# Designing a nanobody against pyridoxamine 5-phosphate oxidase

Target, a bacterial pyridoxamine 5-phosphate oxidase: MSTNLEQAAQEYRTLLQSFRSLCLATVDETGKPDLSYAPHVLSPKGWFYVFLSDLARHTGLLRASGCASVLLIEAEAQAQEIFVRKRISFQCQAVQVERESKEWGQIMAEFEQQFGEIVTLLKELEDFHLFRLTPESGLFVKGFGQAFSIGGDQLDELQHLAPGPKV

Starting nanobody (numbered sequentially, not by an antibody scheme): QVQLQESGGGLVQAGGSLRLSCAASGSLLSIIELGWYRQAPGKLRELVAAITAKGRATYADSVKGRFTISRDNAKNTVYLQMNSLKAEDTAVYYCNARRFVDQVFTDYWGQGTQVTVSS

Here is the predicted structure of the unmutated complex.
Amino acid sequence: MSTNLEQAAQEYRTLLQSFRSLCLATVDETGKPDLSYAPHVLSPKGWFYVFLSDLARHTGLLRASGCASVLLIEAEAQAQEIFVRKRISFQCQAVQVERESKEWGQIMAEFEQQFGEIVTLLKELEDFHLFRLTPESGLFVKGFGQAFSIGGDQLDELQHLAPGPKV
Amino acid sequence: QVQLQESGGGLVQAGGSLRLSCAASGSLLSIIELGWYRQAPGKLRELVAAITAKGRATYADSVKGRFTISRDNAKNTVYLQMNSLKAEDTAVYYCNARRFVDQVFTDYWGQGTQVTVSS
């Protein structure tokens, strides 16, 4: 494919890896939205993980609905164009990861590596739970008329959504 | 929220022992540590000992080997066994619980109990 698509893919990967937390949108049983954020781990498969307290509203909502949207967006101070801030979003399935599983142990080790002693303390608590957010569809925007769908088994294949912006 | 009630303070001779207790009531969900702090007149409140939900303890250097923190999860009670007491241990001792929820730390404090060590 073109060099422009390869450049967008590299920009996507760089932006994706630059975040240590995500904005999290959840929904209650009546369809009412809730917005929050959480520190996350990103796996090599492109899956997001968050470690959440039972006391936080988003935890119960994730468990009940099994879905979430995730937003990763550049800071306003870093944006060259406020109307088109660089960003990545995903529609995700959400499942709780069992505390005794191999996956739980591996991901919590990654959390501890990235975030330090706070995770060591939190992982002792039975009311903190690990959720895997598995992207089903994604969007990367890098500028005006520069929107891409995100696909592939590793969530690393971009496809331009439209032939340029309408003028 | 969390309510903390200390007991066991008092007057004791140097070299003696005391055992402080702190009963916690209310929800202990997301409490990452329970602990004891102390404040002597004219000084800042300082950590004495803390203990995690699974029993890992940390101690201030000045009390290592003399003080032991423990907890009874069934009774929601934390203890501080203070041995080989010195005059410099004289202070008001405060029970603490630290909660972490929604990226916010919250500290809960008891009313304090006076420990006075006489020579």

All structures and binding outcomes here are computed, not measured.

## Step 1: S30->R and V101->E

I'd call S30->R with V101->E a heavy loser for predicted binding. In the parent sequence, the binder's S30 in CDR1 hydrogen-bonds to the target's S53 and D127, while V101 in CDR3 rests on the target's L55. The variant has no reliable docked structure. Arginine may be too long for the serine's spot, and glutamate puts a charge beside a greasy leucine. Either could be responsible, and neither change is kept.

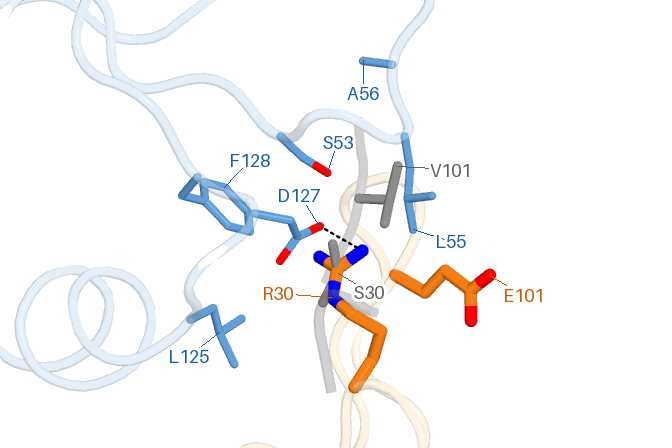
S30->R and V101->E near the target's S53, L55 and D127, with old side chains gray, new ones orange and target residues blue. These views use one predicted model apiece and draw its polar contacts as dashes; the text follows the consensus of the predictions, so the two can differ.

## Step 2: I32->V and R99->M

As long as I32->V and R99->M are both included, the binder is expected to fall far short of the parent sequence. The binder's I32 in CDR1 lies against the target's L121 and L125, and its R99 in CDR3 touches the target's L55. No trustworthy complex emerges for the variant. Valine may reach the leucines less well, while methionine keeps a long chain but gives up arginine's charge. Both changes are dropped.

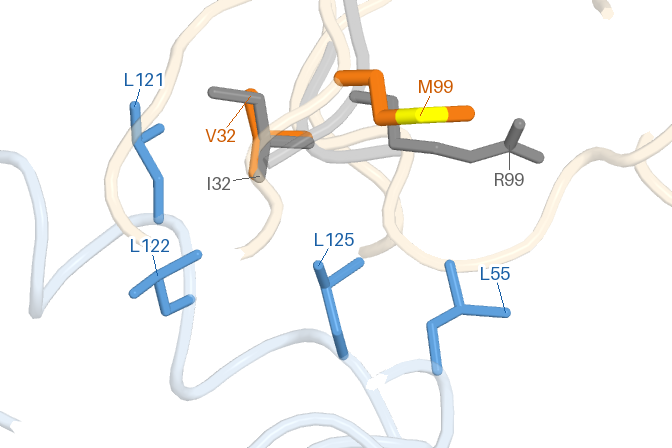
I32->V and R99->M with the target's L55, L121, L122 and L125.

## Step 3: T52->R and K54->R

With T52->R and K54->R, the binder likely ranks below the parent sequence. Both sit in CDR2, which gathers around the target's helical E124. The new R52 trades threonine's hydrogen bond to E124 for a salt bridge and also touches the target's L121. R54 still leans on E124, but loses lysine's backbone hydrogen bond and comes close to a like charge, the target's R99.

The binder's A53 and R56 also lose their backbone hydrogen bond and salt bridge to E124, respectively. I infer that the new salt bridge doesn't pay for the network it disturbs. The parent sequence stays.

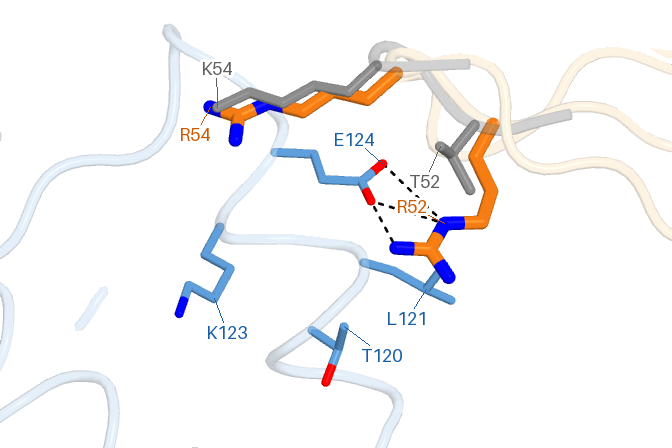
T52->R and K54->R beside the target's L121 and E124.

## Step 4: S30->V and D102->E

Predicted affinity after S30->V and D102->E is sharply reduced, and the binder can't be placed with confidence. Valine has no hydroxyl to continue the binder's S30 side-chain bonding at the target's S53 and D127. In CDR3, D102 sits against the target's A56, and glutamate carries the same charge one carbon farther out. The missing hydroxyl is a plausible cause, though the pairing leaves that open. Neither change carries forward.

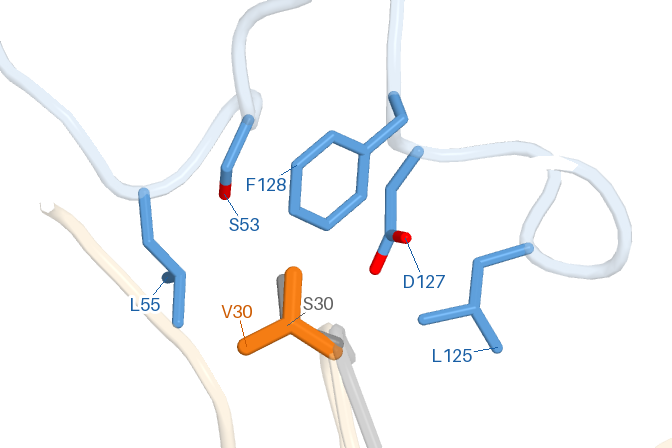
S30->V near the target's S53, L55 and D127.

## Step 5: L29->H and V101->S

The modelled complex with L29->H and V101->S binds less tightly than that of the parent sequence. The binder's H29 in CDR1 meets the target's L55 and D127 just as leucine does, and S101 still touches L55. Over in CDR2, A53 loses its backbone hydrogen bond to the target's E124.

Both replacements are more polar, so they probably cover L55 less favorably even though they keep the same neighbors. The pair is set aside.

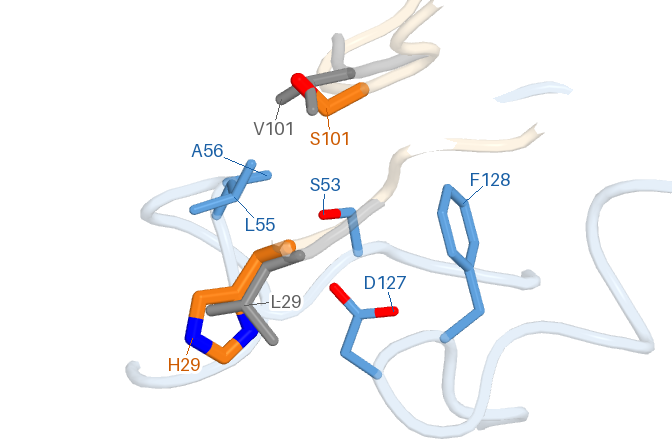
L29->H and V101->S around the target's L55 and D127.

## Step 6: I32->M and T52->S

Computed affinity following I32->M and T52->S turns out higher. The binder's M32 keeps contact with the target's L121 and exchanges L125 for L122. S52 keeps the hydrogen bond to the target's E124 without threonine's additional packing there. CDR3 gains as well, with F100 now reaching the target's F128 and V101 its A56.

My reading is that a flexible methionine and a smaller hydroxyl residue let the binder settle more closely, though I can't divide the credit. Both changes enter the parent sequence.

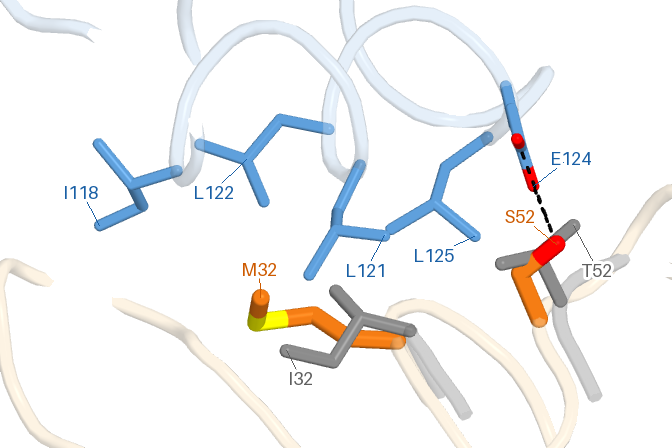
I32->M and T52->S with the target's L121, L122, E124 and L125.

## Step 7: E33->R and F100->W

I'd call E33->R with F100->W a major loss for expected binding. The binder's E33 in CDR1 touches the target's L121, and F100 nestles among its I118, L122 and F128. Afterward there is no dependable binding geometry. Tryptophan may be too wide for that hydrophobic patch, but reversing the charge at position 33 is just as plausible a cause. Both changes are discarded.

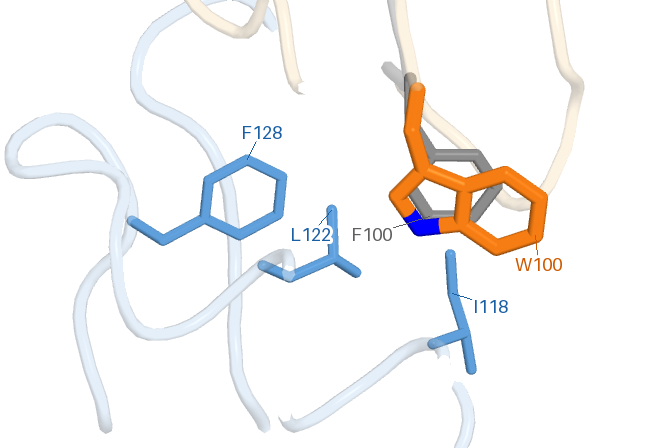
F100->W among the target's I118, L122 and F128.

## Step 8: L29->D and F100->P

As long as L29->D and F100->P are present, the binder is predicted to underperform the parent sequence badly. With no credible complex to inspect, I can only reason from the old contacts. Aspartate at binder position 29 would bring a negative charge up to the target's L55 and the already negative D127. Proline removes the aromatic ring from the target's I118, L122 and F128 and constrains the CDR3 backbone. Neither is retained.

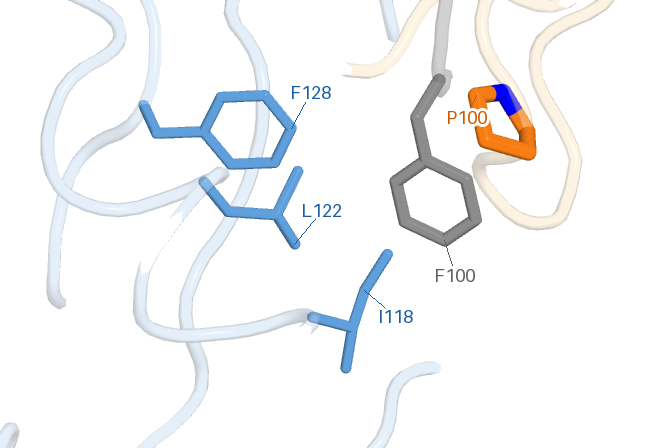
F100->P beside the target's I118, L122 and F128.

## Step 9: V101->L and Q103->E

With V101->L and Q103->E, the binder likely ranks far below the parent sequence, and its position on the target becomes uncertain. The binder's V101 fits against the target's L55 and A56, where leucine would stay hydrophobic but need more room. Q103, also in CDR3, lies on the target's Y37 and P39, and glutamate would add a charge there, next to the binder's own D102. Crowding or charge could explain the result. The parent sequence is unchanged.

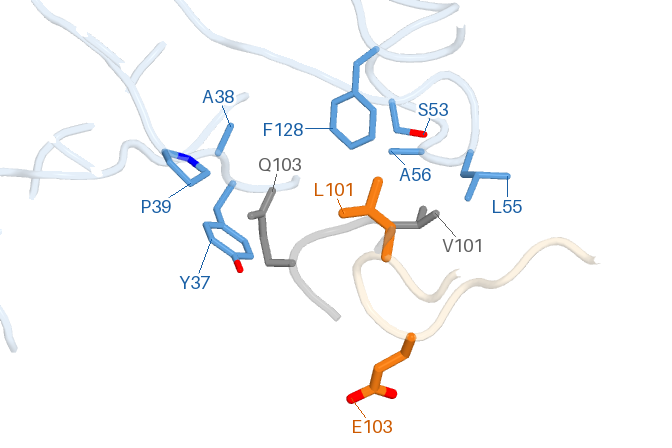
V101->L and Q103->E with the target's Y37, P39, L55 and A56.

## Step 10: S30->A and F100->I

Modelled affinity after S30->A and F100->I is greatly reduced, with no convincing docked arrangement. Alanine is small enough for binder position 30, but its side chain can't hydrogen-bond to the target's S53 or D127. Isoleucine at position 100 offers the target's I118, L122 and F128 a shorter, branched group instead of a flat ring. Each plausibly removes something useful, and both are left behind.

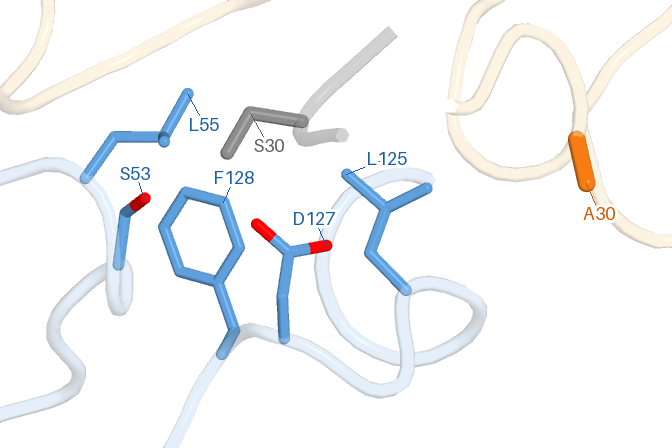
S30->A, laid onto the earlier design's pose, near the target's S53 and D127.

## Step 11: S30->T and V101->I

The complex with S30->T and V101->I is predicted to bind much less tightly than that of the parent sequence. Threonine keeps the hydroxyl the binder uses near the target's S53 and D127, and isoleucine stays hydrophobic for its L55 and A56. Yet no reliable structure results. Each change adds only one carbon, so I suspect at least one site has very little spare room. Neither change is adopted.

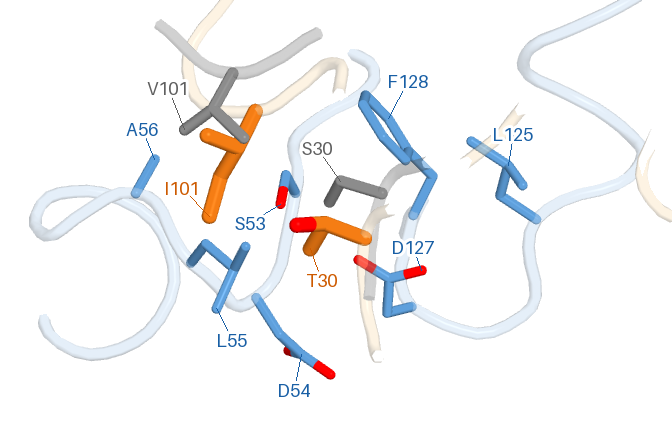
S30->T and V101->I, laid onto the earlier design's pose, near the target's S53, L55, A56 and D127.

## Step 12: F100->Y and Q103->G

Predicted affinity following F100->Y and Q103->G comes out higher. The binder's Y100 meets the target's I118, L122 and F128, as phenylalanine does. G103 gives up glutamine's packing on the target's Y37 and P39 and only grazes Y37.

The contacts don't explain the gain. Tyrosine preserves the ring, and glycine may let CDR3 adopt a more comfortable shape, but that is conjecture. Both changes join M32 and S52 in the parent sequence.

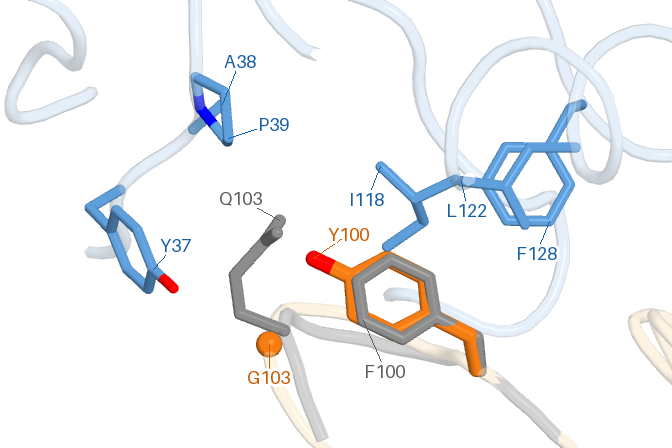
F100->Y and Q103->G with the target's Y37, P39, I118, L122 and F128.

## Step 13: R99->F and D102->E

I'd call R99->F with D102->E a loser by a wide margin for computed binding. The binder's R99 touches the target's L55 and D102 its A56, but the variant can't be docked with any certainty. Phenylalanine might seem a natural partner for leucine, yet it is rigid and uncharged where arginine is flexible and positive. Glutamate also features in step 4's loss, so its extra length is suspect, though not isolated. The pair is dropped.

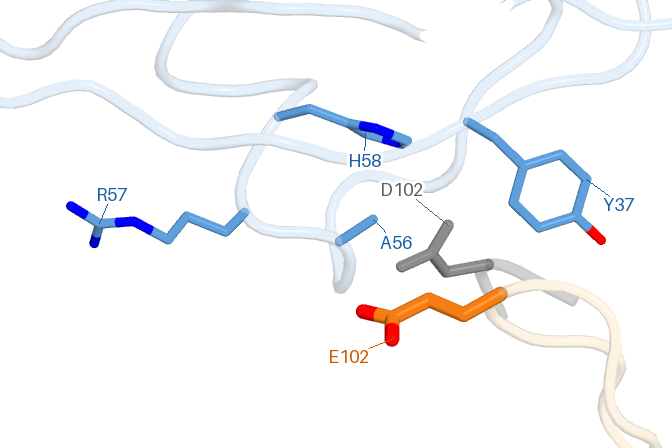
D102->E, laid onto the earlier design's pose, near the target's A56, R57 and H58.

## Step 14: L29->I and D102->W

As long as L29->I and D102->W are included, the binder is expected to trail the parent sequence by a long way. Again the modelled placement is unreliable. Isoleucine shifts the branch point of the binder side chain facing the target's L55 and D127. Tryptophan is the more drastic change, replacing a small acid beside the target's A56 with a bulky double ring. I suspect crowding there, and neither change stays.

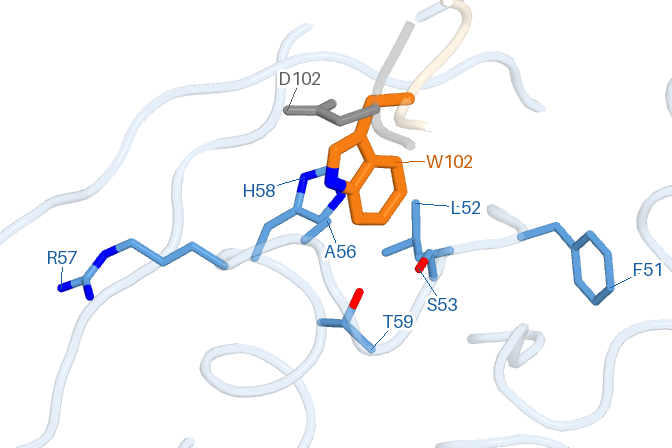
D102->W, laid onto the earlier design's pose, near the target's S53, A56 and H58.

## Step 15: S52->T and Y100->F

With S52->T and Y100->F, the binder likely ranks well below the parent sequence, lacking any dependable complex. Its S52 hydrogen-bonds to the target's E124, and Y100 rests on the target's I118, L122 and F128. Threonine and phenylalanine both make such contacts in earlier designs, so the contacts alone can't explain this. Their suitability may depend on context, now that the binder carries M32 and G103. S52 and Y100 remain.

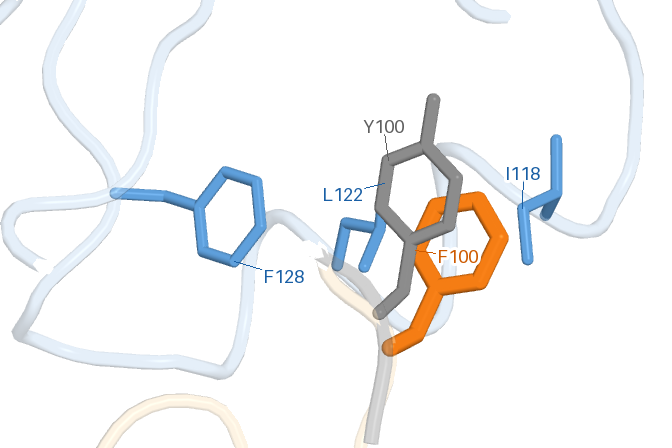
Y100->F among the target's I118, L122 and F128.

## The resulting design

The best design comes from step 12 and carries I32->M, T52->S, F100->Y and Q103->G. It is predicted to bind far better than the starting nanobody, with a confidently modelled interface.

Final sequence: QVQLQESGGGLVQAGGSLRLSCAASGSLLSIMELGWYRQAPGKLRELVAAISAKGRATYADSVKGRFTISRDNAKNTVYLQMNSLKAEDTAVYYCNARRYVDGVFTDYWGQGTQVTVSS

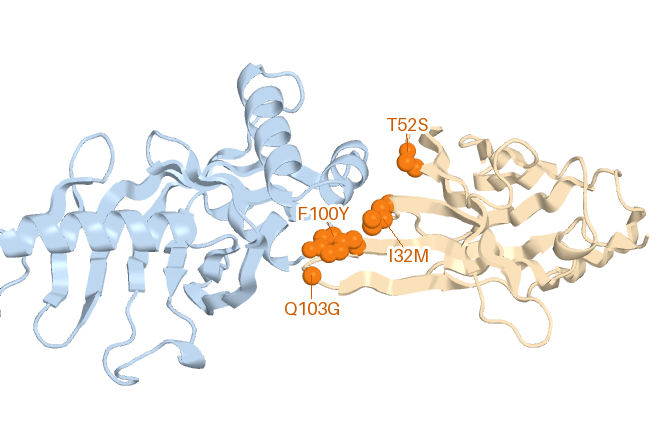
The whole final complex, with the target pale blue, the binder pale orange and side chains that differ from the start as orange spheres.

## What this target wants from a binder

Every step pairs two changes, so these single-position preferences are inferences.

On the target's hydrophobic patch of I118, L121, L122 and F128, the predictions favor flexible methionine at binder position 32 and tyrosine at 100, supported by E33 and F105. Tryptophan, proline and isoleucine at 100 appear only in much poorer variants.

Around the target's E124, they favor a small hydroxyl at binder position 52, backbone hydrogen bonds from A53 and K54, and a salt bridge from R56, which also reaches the target's E117 in the final model. Avoid packing more arginines into CDR2.

At the target's S53, L55, A56 and D127, they favor keeping the binder's S30 for hydrogen bonding, L29 and V101 for hydrophobic cover, and R99 and D102 alongside. Avoid extra bulk or polar substitutes for the hydrophobic residues, since even conservative changes here accompany large predicted losses. Packing on the target's Y37 and P39 looks dispensable, and the predictions favor glycine at binder position 103 when paired with Y100.